User: The target is the [ribosomal protein bS18]-alanine N-acetyltransferase of Gammaproteobacteria.

Target sequence: MSKTITIQPLLASHISQLDELYPPAQSPTLDFLSRVLNKPTGRSWCIVESEQVIGVAWFSVVGTEAEIIDIRVSANHRRRGYGHRLLHDSVSVLSSHGIQTVFLEVRCTNTAAISLYEKLGFAAIARREDYYEASAGLEDALVMRRQS

Starting minibinder: MKKTLTLELEILGKEVKLENATPEEIEEAFKKAFPNLKNVLVDPDRVTITIYLAEKDENGKPRTLTIKLVNGKIHVYDGVNVKAKVVKFEAELE

Predicted starting complex, target first:
Amino acid sequence: MSKTITIQPLLASHISQLDELYPPAQSPTLDFLSRVLNKPTGRSWCIVESEQVIGVAWFSVVGTEAEIIDIRVSANHRRRGYGHRLLHDSVSVLSSHGIQTVFLEVRCTNTAAISLYEKLGFAAIARREDYYEASAGLEDALVMRRQS
Amino acid sequence: MKKTLTLELEILGKEVKLENATPEEIEEAFKKAFPNLKNVLVDPDRVTITIYLAEKDENGKPRTLTIKLVNGKIHVYDGVNVKAKVVKFEAELE
Repeated sequence: MSKTITIQPLLASHISQLDELYPPAQSPTLDFLSRVLNKPTGRSWCIVESEQVIGVAWFSVVGTEAEIIDIRVSANHRRRGYGHRLLHDSVSVLSSHGIQTVFLEVRCTNTAAISLYEKLGFAAIARREDYYEASAGLEDALVMRRQS
Repeated sequence: MKKTLTLELEILGKEVKLENATPEEIEEAFKKAFPNLKNVLVDPDRVTITIYLAEKDENGKPRTLTIKLVNGKIHVYDGVNVKAKVVKFEAELE
């Protein structure tokens, strides 16, 4: 049987599949992300392969602005363009709903994620000093913005 | 398993003081202090509170304020130079 890849809104029926993507020791946690989604401002899309959720993007929307709260693709499915596809399609839906600007924060050393965001039209607009804990001390966050 | 937060701070002339508060209790306190806020996100695992205000700055950007504990130090990040005093901000594992 051929594999089917779709991007769709995250539903309550998908939540039971997320434990592998969000093990308890990693942040942000599913408890936090579920609280984000349960607010009127919460939006989330997942990428599904043959009925299996293999990645999720979580957003908070205020006015015409959105923030990426988290985006994650299963380790076994990385480097196949799924992160790009998930984020691209999610932001496109947000734009069709009137969202004009999308923001995110990312570790300044996460060059793979920064490159992905740049390909999607995000650009660095600010730096938050000592925002993240890291094994060698503290690490800055890069604040990135995409305008529609 | 859930973490709680203890905080004592003054932001925009409003005081918020809570001890061993759940994310929901913190959200309610900020909604009470800022009745026009659009959202508040509390992440106790990363010891972070982000407040989305109804106002926009003079450039049309929404006002946000992020309070975060990083390596024992309290950081306040805003896009519009919001004045904040943070006396205490810490997490406890329940």

All structures and outcomes here are computed predictions, with no laboratory measurement behind them.

Is the effect on affinity of proline in place of the binder's Arg46 and glutamine in place of its Tyr77 positive, negative, or null?

Reply: Strongly negative, as predicted, with no reliable pose. In the parent sequence, the best design so far, Arg46 rests on target Ser27 and Pro28, while Tyr77 lies against target Arg128 and Tyr131. Either change could be responsible.

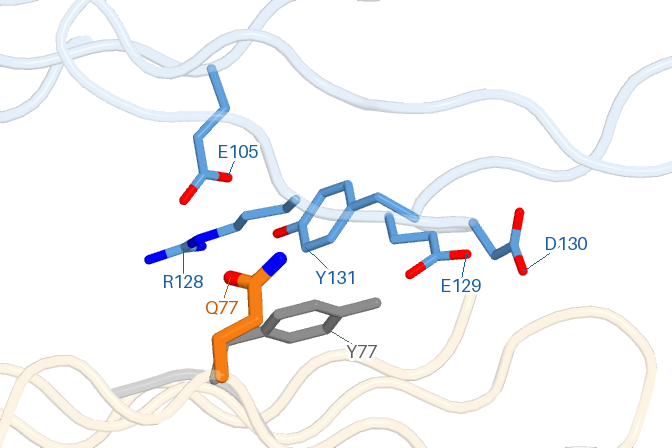
Glutamine (orange) in place of Tyr77 (gray), overlaid on the parent's pose near target Arg128 and Tyr131 (blue). These views use one predicted model apiece and draw its polar contacts as dashes; the text counts only contacts that most of the models share.

User: With glutamine in place of Lys38 and tyrosine in place of Arg46, would the binder lose grip?

Reply: Yes, its predicted grip loosens. Gln38 still touches target Val62. Tyr46 hydrogen-bonds to the target backbone at Ala25 and Ser27 but leaves Pro28, and binder Pro23 loses target Arg35. The new bonds apparently fail to compensate.

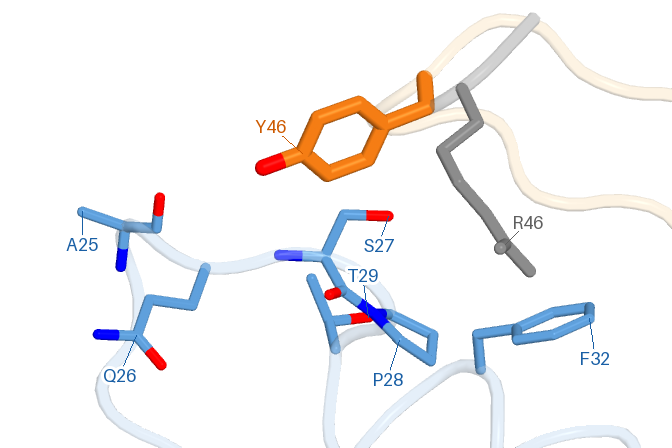
Tyrosine in place of Arg46, with target Ala25, Ser27 and Pro28.

User: Rate phenylalanine in place of Lys68 with lysine in place of Asn71.

Reply: Harmful to predicted binding. Phe68 still meets target Tyr131, and Lys71 keeps the backbone hydrogen bond to target Glu133 while leaving Leu138. Binder Tyr77 loses Tyr131, perhaps displaced by the new ring.

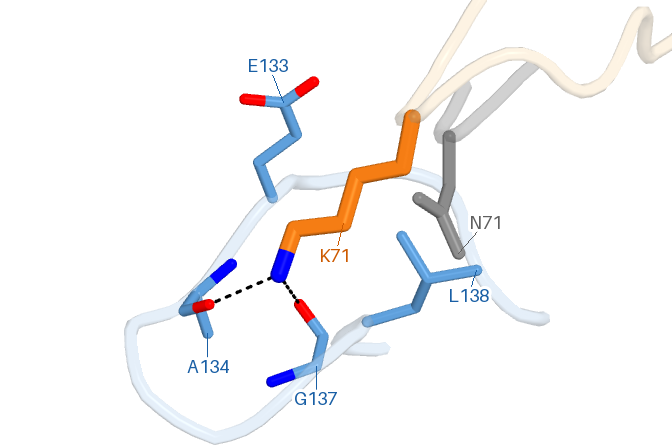
Lysine in place of Asn71, with target Glu133 and Leu138.

User: Does aspartate in place of Glu27, with glutamate in place of Pro44, reduce binding?

Reply: Yes, sharply in the prediction, and no dependable pose emerges. Aspartate may be too short to maintain Glu27's salt bridge with target Lys39. Pro44 only grazes target Arg35, but its rigidity may shape the binder's loop.

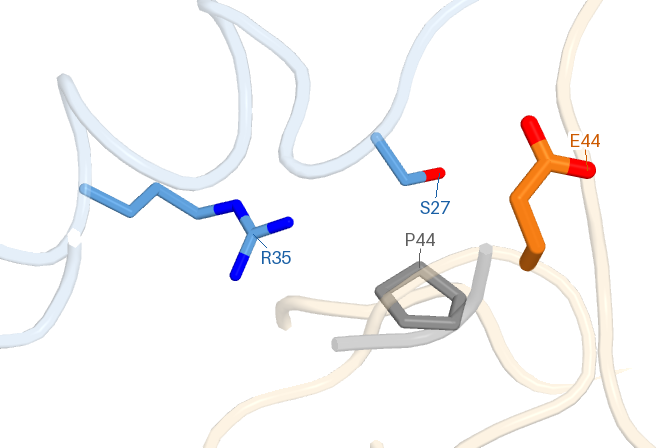
Glutamate in place of Pro44, overlaid on the parent's pose near target Ser27 and Arg35.

User: Say what histidine in place of Asp43 and arginine in place of Tyr77 do to the interaction.

Reply: Nothing notable; the modelled interaction holds, though the pose shifts. His43 keeps target Phe32 and adds Pro28. Arg77 trades target Arg128 and Tyr131 for Phe103 and salt bridges with Glu65 and Glu67, while binder Asp45 loses target Thr29. Gains and losses seem to cancel, and the parent sequence stays.

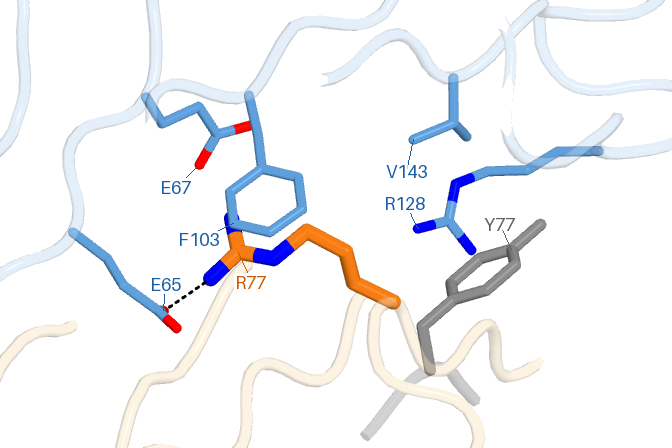
Arginine in place of Tyr77, with the parent overlaid on the variant's pose near target Glu65, Glu67 and Phe103.

User: How does affinity respond to arginine in place of Lys61 and leucine in place of Pro62?

Reply: Positively, by prediction, and this becomes the parent sequence. Lys61 has no lasting contact, whereas Arg61 reaches target Phe103, albeit near the like-charged Arg128. Leu62 keeps target Glu65, adds Val62 and forms a backbone hydrogen bond to Glu65, plausibly through the amide hydrogen that proline lacks.

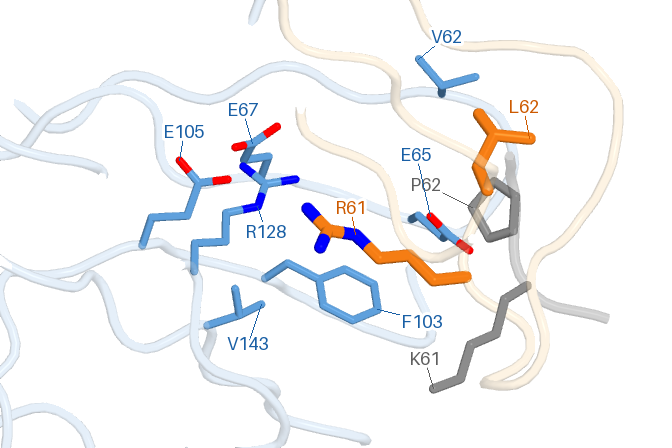
Arginine in place of Lys61 and leucine in place of Pro62, with target Val62, Glu65 and Phe103.

User: Would alanine in place of both Pro23 and Leu41, plus serine in place of Pro44, cost any grip?

Reply: Yes, the computed grip loosens greatly. The alanines scarcely reach target Arg35 and Lys39, which the original residues lean on, and Ser44 has no steady partner. Binder Asn39 also loses its hydrogen bond to target Thr41. Smaller side chains probably leave this helix region poorly covered.

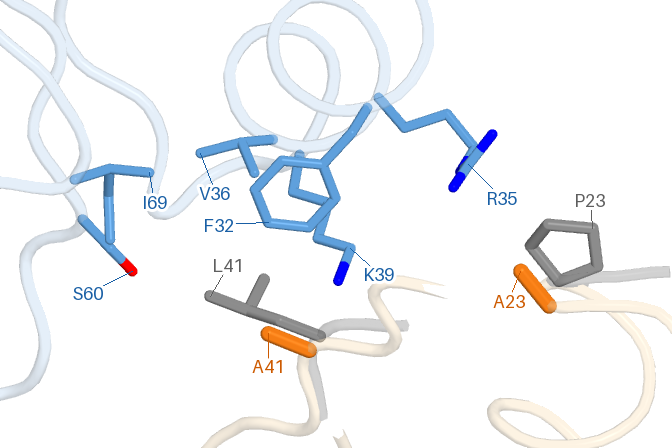
Alanine in place of Leu41 and Pro23, with target Phe32, Arg35, Val36 and Lys39.

User: How do you rate glutamate in place of Pro44 with tryptophan in place of Val70?

Reply: Harmful, the prediction says. Glu44 gains a salt bridge with target Arg35 but sits near the like-charged Asp31. Trp70 hydrogen-bonds to target Glu133 and keeps Leu138, yet leaves Tyr131. Binder Lys68 loses Tyr131 too, and Asn71 loses Glu133, suggesting that the bulk disturbs its neighbours.

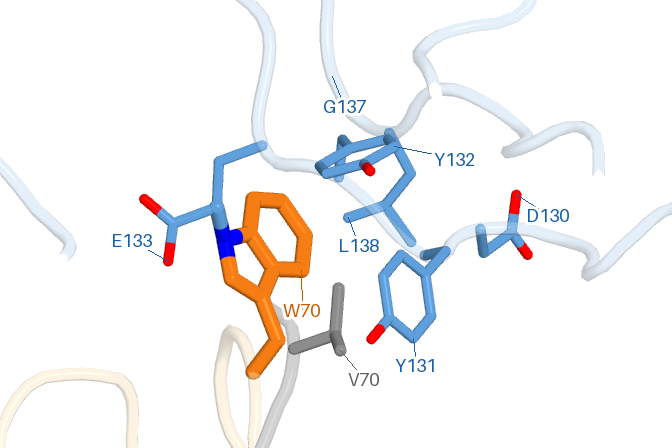
Tryptophan in place of Val70, with target Tyr131, Glu133 and Leu138.

User: Is binding reduced by proline in place of Asp43 and glutamate in place of Gly60?

Reply: Yes, predicted binding falls steeply, leaving no trustworthy pose. Proline could distort the strand that holds Asp43 against target Phe32. Gly60 brushes target Glu65, which might repel a glutamate.

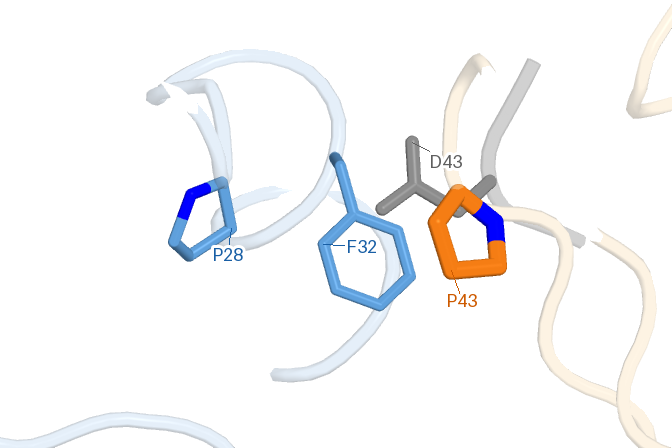
Proline in place of Asp43, with target Pro28 and Phe32.

User: What happens with lysine in place of Asn20, valine in place of Ile26 and proline in place of Leu62?

Reply: The predicted interaction holds, and the parent sequence stays. Positions 20 and 26 make no steady contact either way. Pro62 gives up target Val62 and the backbone bond to Glu65, while binder Tyr52 picks up Val62. This hints that Arg61 matters more than Leu62.

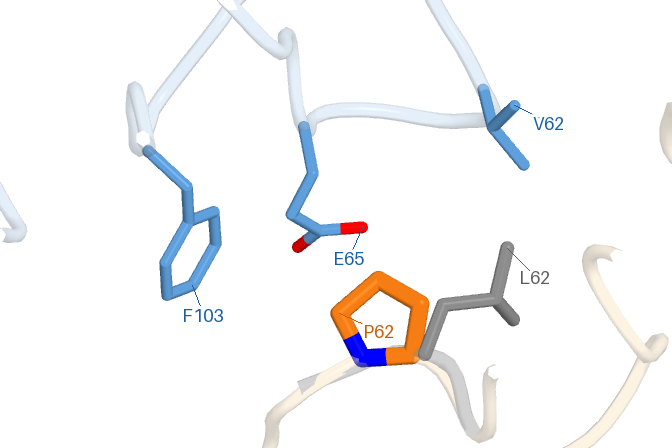
Proline in place of Leu62, with target Val62 and Glu65.

User: Is phenylalanine in place of Tyr77, with aspartate in place of Ala91, positive, negative, or null?

Reply: Positive for predicted affinity, so both changes enter the parent sequence. Phe77 keeps target Tyr131 but loses Arg128 and the hydrogen bonds to the backbone of Glu129 and Asp130. Position 91 has no steady contact before or after. The contacts do not explain the gain.

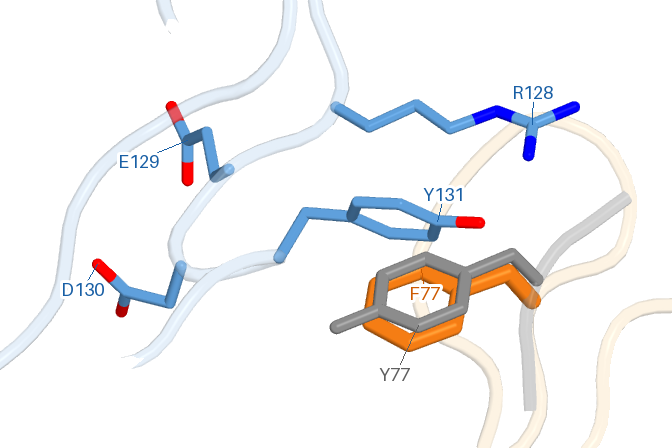
Phenylalanine in place of Tyr77, with target Arg128, Glu129, Asp130 and Tyr131.

User: Would the grip suffer with tyrosine in place of Asn39 and valine in place of Asp43?

Reply: Yes, severely in the prediction, which finds no convincing pose. Asn39 hydrogen-bonds to target Thr41 and Ser60, a snug polar fit that tyrosine may be too large for. Val43 alters the residue against target Phe32 and could share the blame.

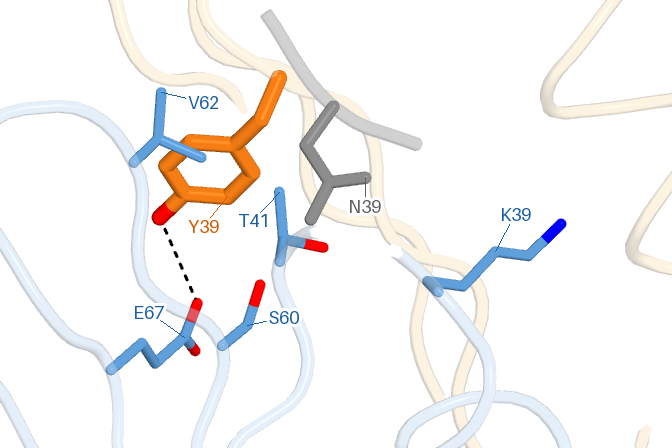
Tyrosine in place of Asn39, with target Thr41 and Ser60.

User: Rate lysine in place of Arg61 with arginine in place of Phe77.

Reply: Most likely neutral for predicted binding, so neither is kept. Lys61 loses Arg61's hold on target Phe103 and Glu105. In a shifted pose, Arg77 leaves target Tyr131, takes over Phe103 and forms a salt bridge with Glu65. One arginine may be standing in for the other.

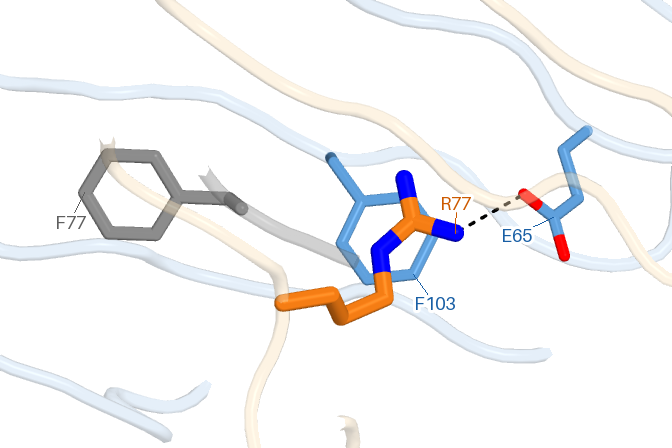
Arginine in place of Phe77, with the parent overlaid on the variant's pose near target Glu65 and Phe103.

User: Do lysine in place of Thr64, isoleucine in place of Leu65 and lysine in place of His75 reduce binding?

Reply: No, they increase predicted binding, and all three join the parent sequence. Thr64 only skims target Arg128; Lys64 forms a backbone hydrogen bond with it, despite their like charge, and salt bridges with target Glu67 and Glu105. Binder Thr66 and Lys68 gain hydrogen bonds to target Arg128 and Tyr131, respectively. Ile65 and Lys75 make little or no contact, so Lys64 is the likeliest contributor, though it is not tested alone.

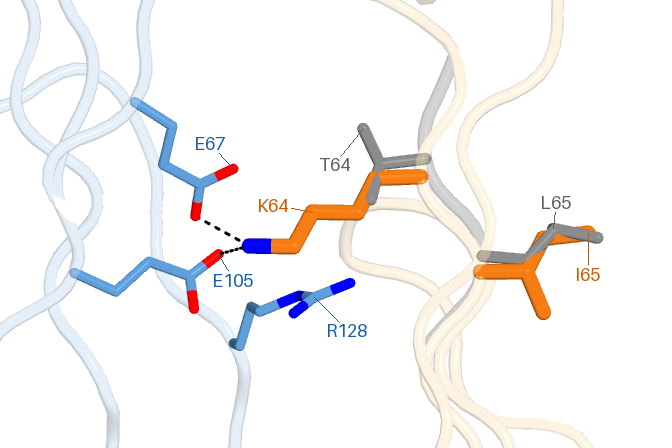
Lysine in place of Thr64 and isoleucine in place of Leu65, with target Glu67, Glu105 and Arg128.

User: What do glutamate in place of Thr48 and lysine in place of Asn71 do?

Reply: Nothing notable to the modelled interaction, and neither is adopted. Glu48 just grazes target Tyr131. Lys71 retains the backbone bond to target Glu133 and adds packing there and on Leu138. That tolerance points to Phe68 as the earlier problem, although the parent sequence differs.

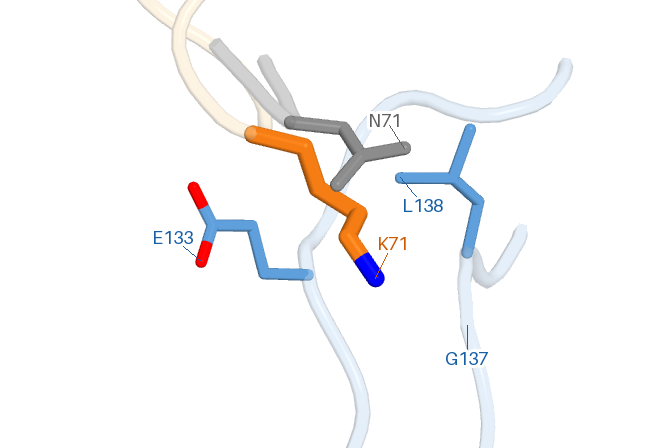
Lysine in place of Asn71, with target Glu133 and Leu138.

User: What is the effect on affinity of alanine in place of Leu41 and leucine in place of Arg46?

Reply: Strongly negative, as computed. Leu41 spans target Phe32, Val36 and Lys39, whereas alanine reaches only Phe32. Leu46 keeps target Ser27 but loses Pro28. Both shorter side chains plausibly leave gaps.

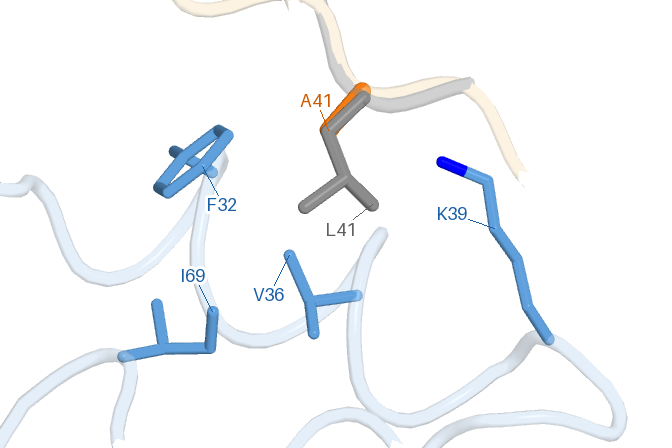
Alanine in place of Leu41, with target Phe32, Val36 and Lys39.

User: Which design is best overall, and what does this target want?

Reply: The best carries Arg61, Leu62, Lys64, Ile65, Lys75, Phe77 and Asp91, and is predicted to bind far better than the start: MKKTLTLELEILGKEVKLENATPEEIEEAFKKAFPNLKNVLVDPDRVTITIYLAEKDENGRLRKITIKLVNGKIKVFDGVNVKAKVVKFEDELE

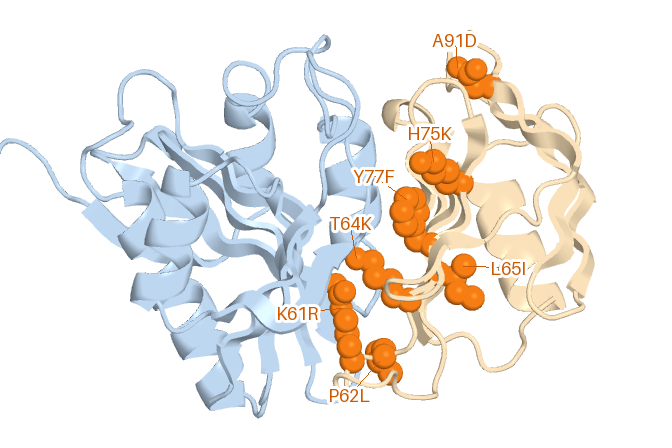
The final complex, with the target pale blue, the binder pale orange and changed side chains as orange spheres.

The predictions favor long, positive side chains at binder positions 61 and 64, facing target Glu67 and Glu105, and phenylalanine at 77 against target Tyr131. They also favor keeping the binder's hydrophobic Leu41 on the target helix, small polar Asn39 by target Thr41 and Ser60, Glu27 paired with target Lys39, and Arg46 on target Ser27 and Pro28.

They disfavor variants that shrink Leu41, replace Pro44 or Arg46, put proline or valine at 43, or add large rings at 39, 68 or 70. Because these changes always come with others, each individual preference remains an inference.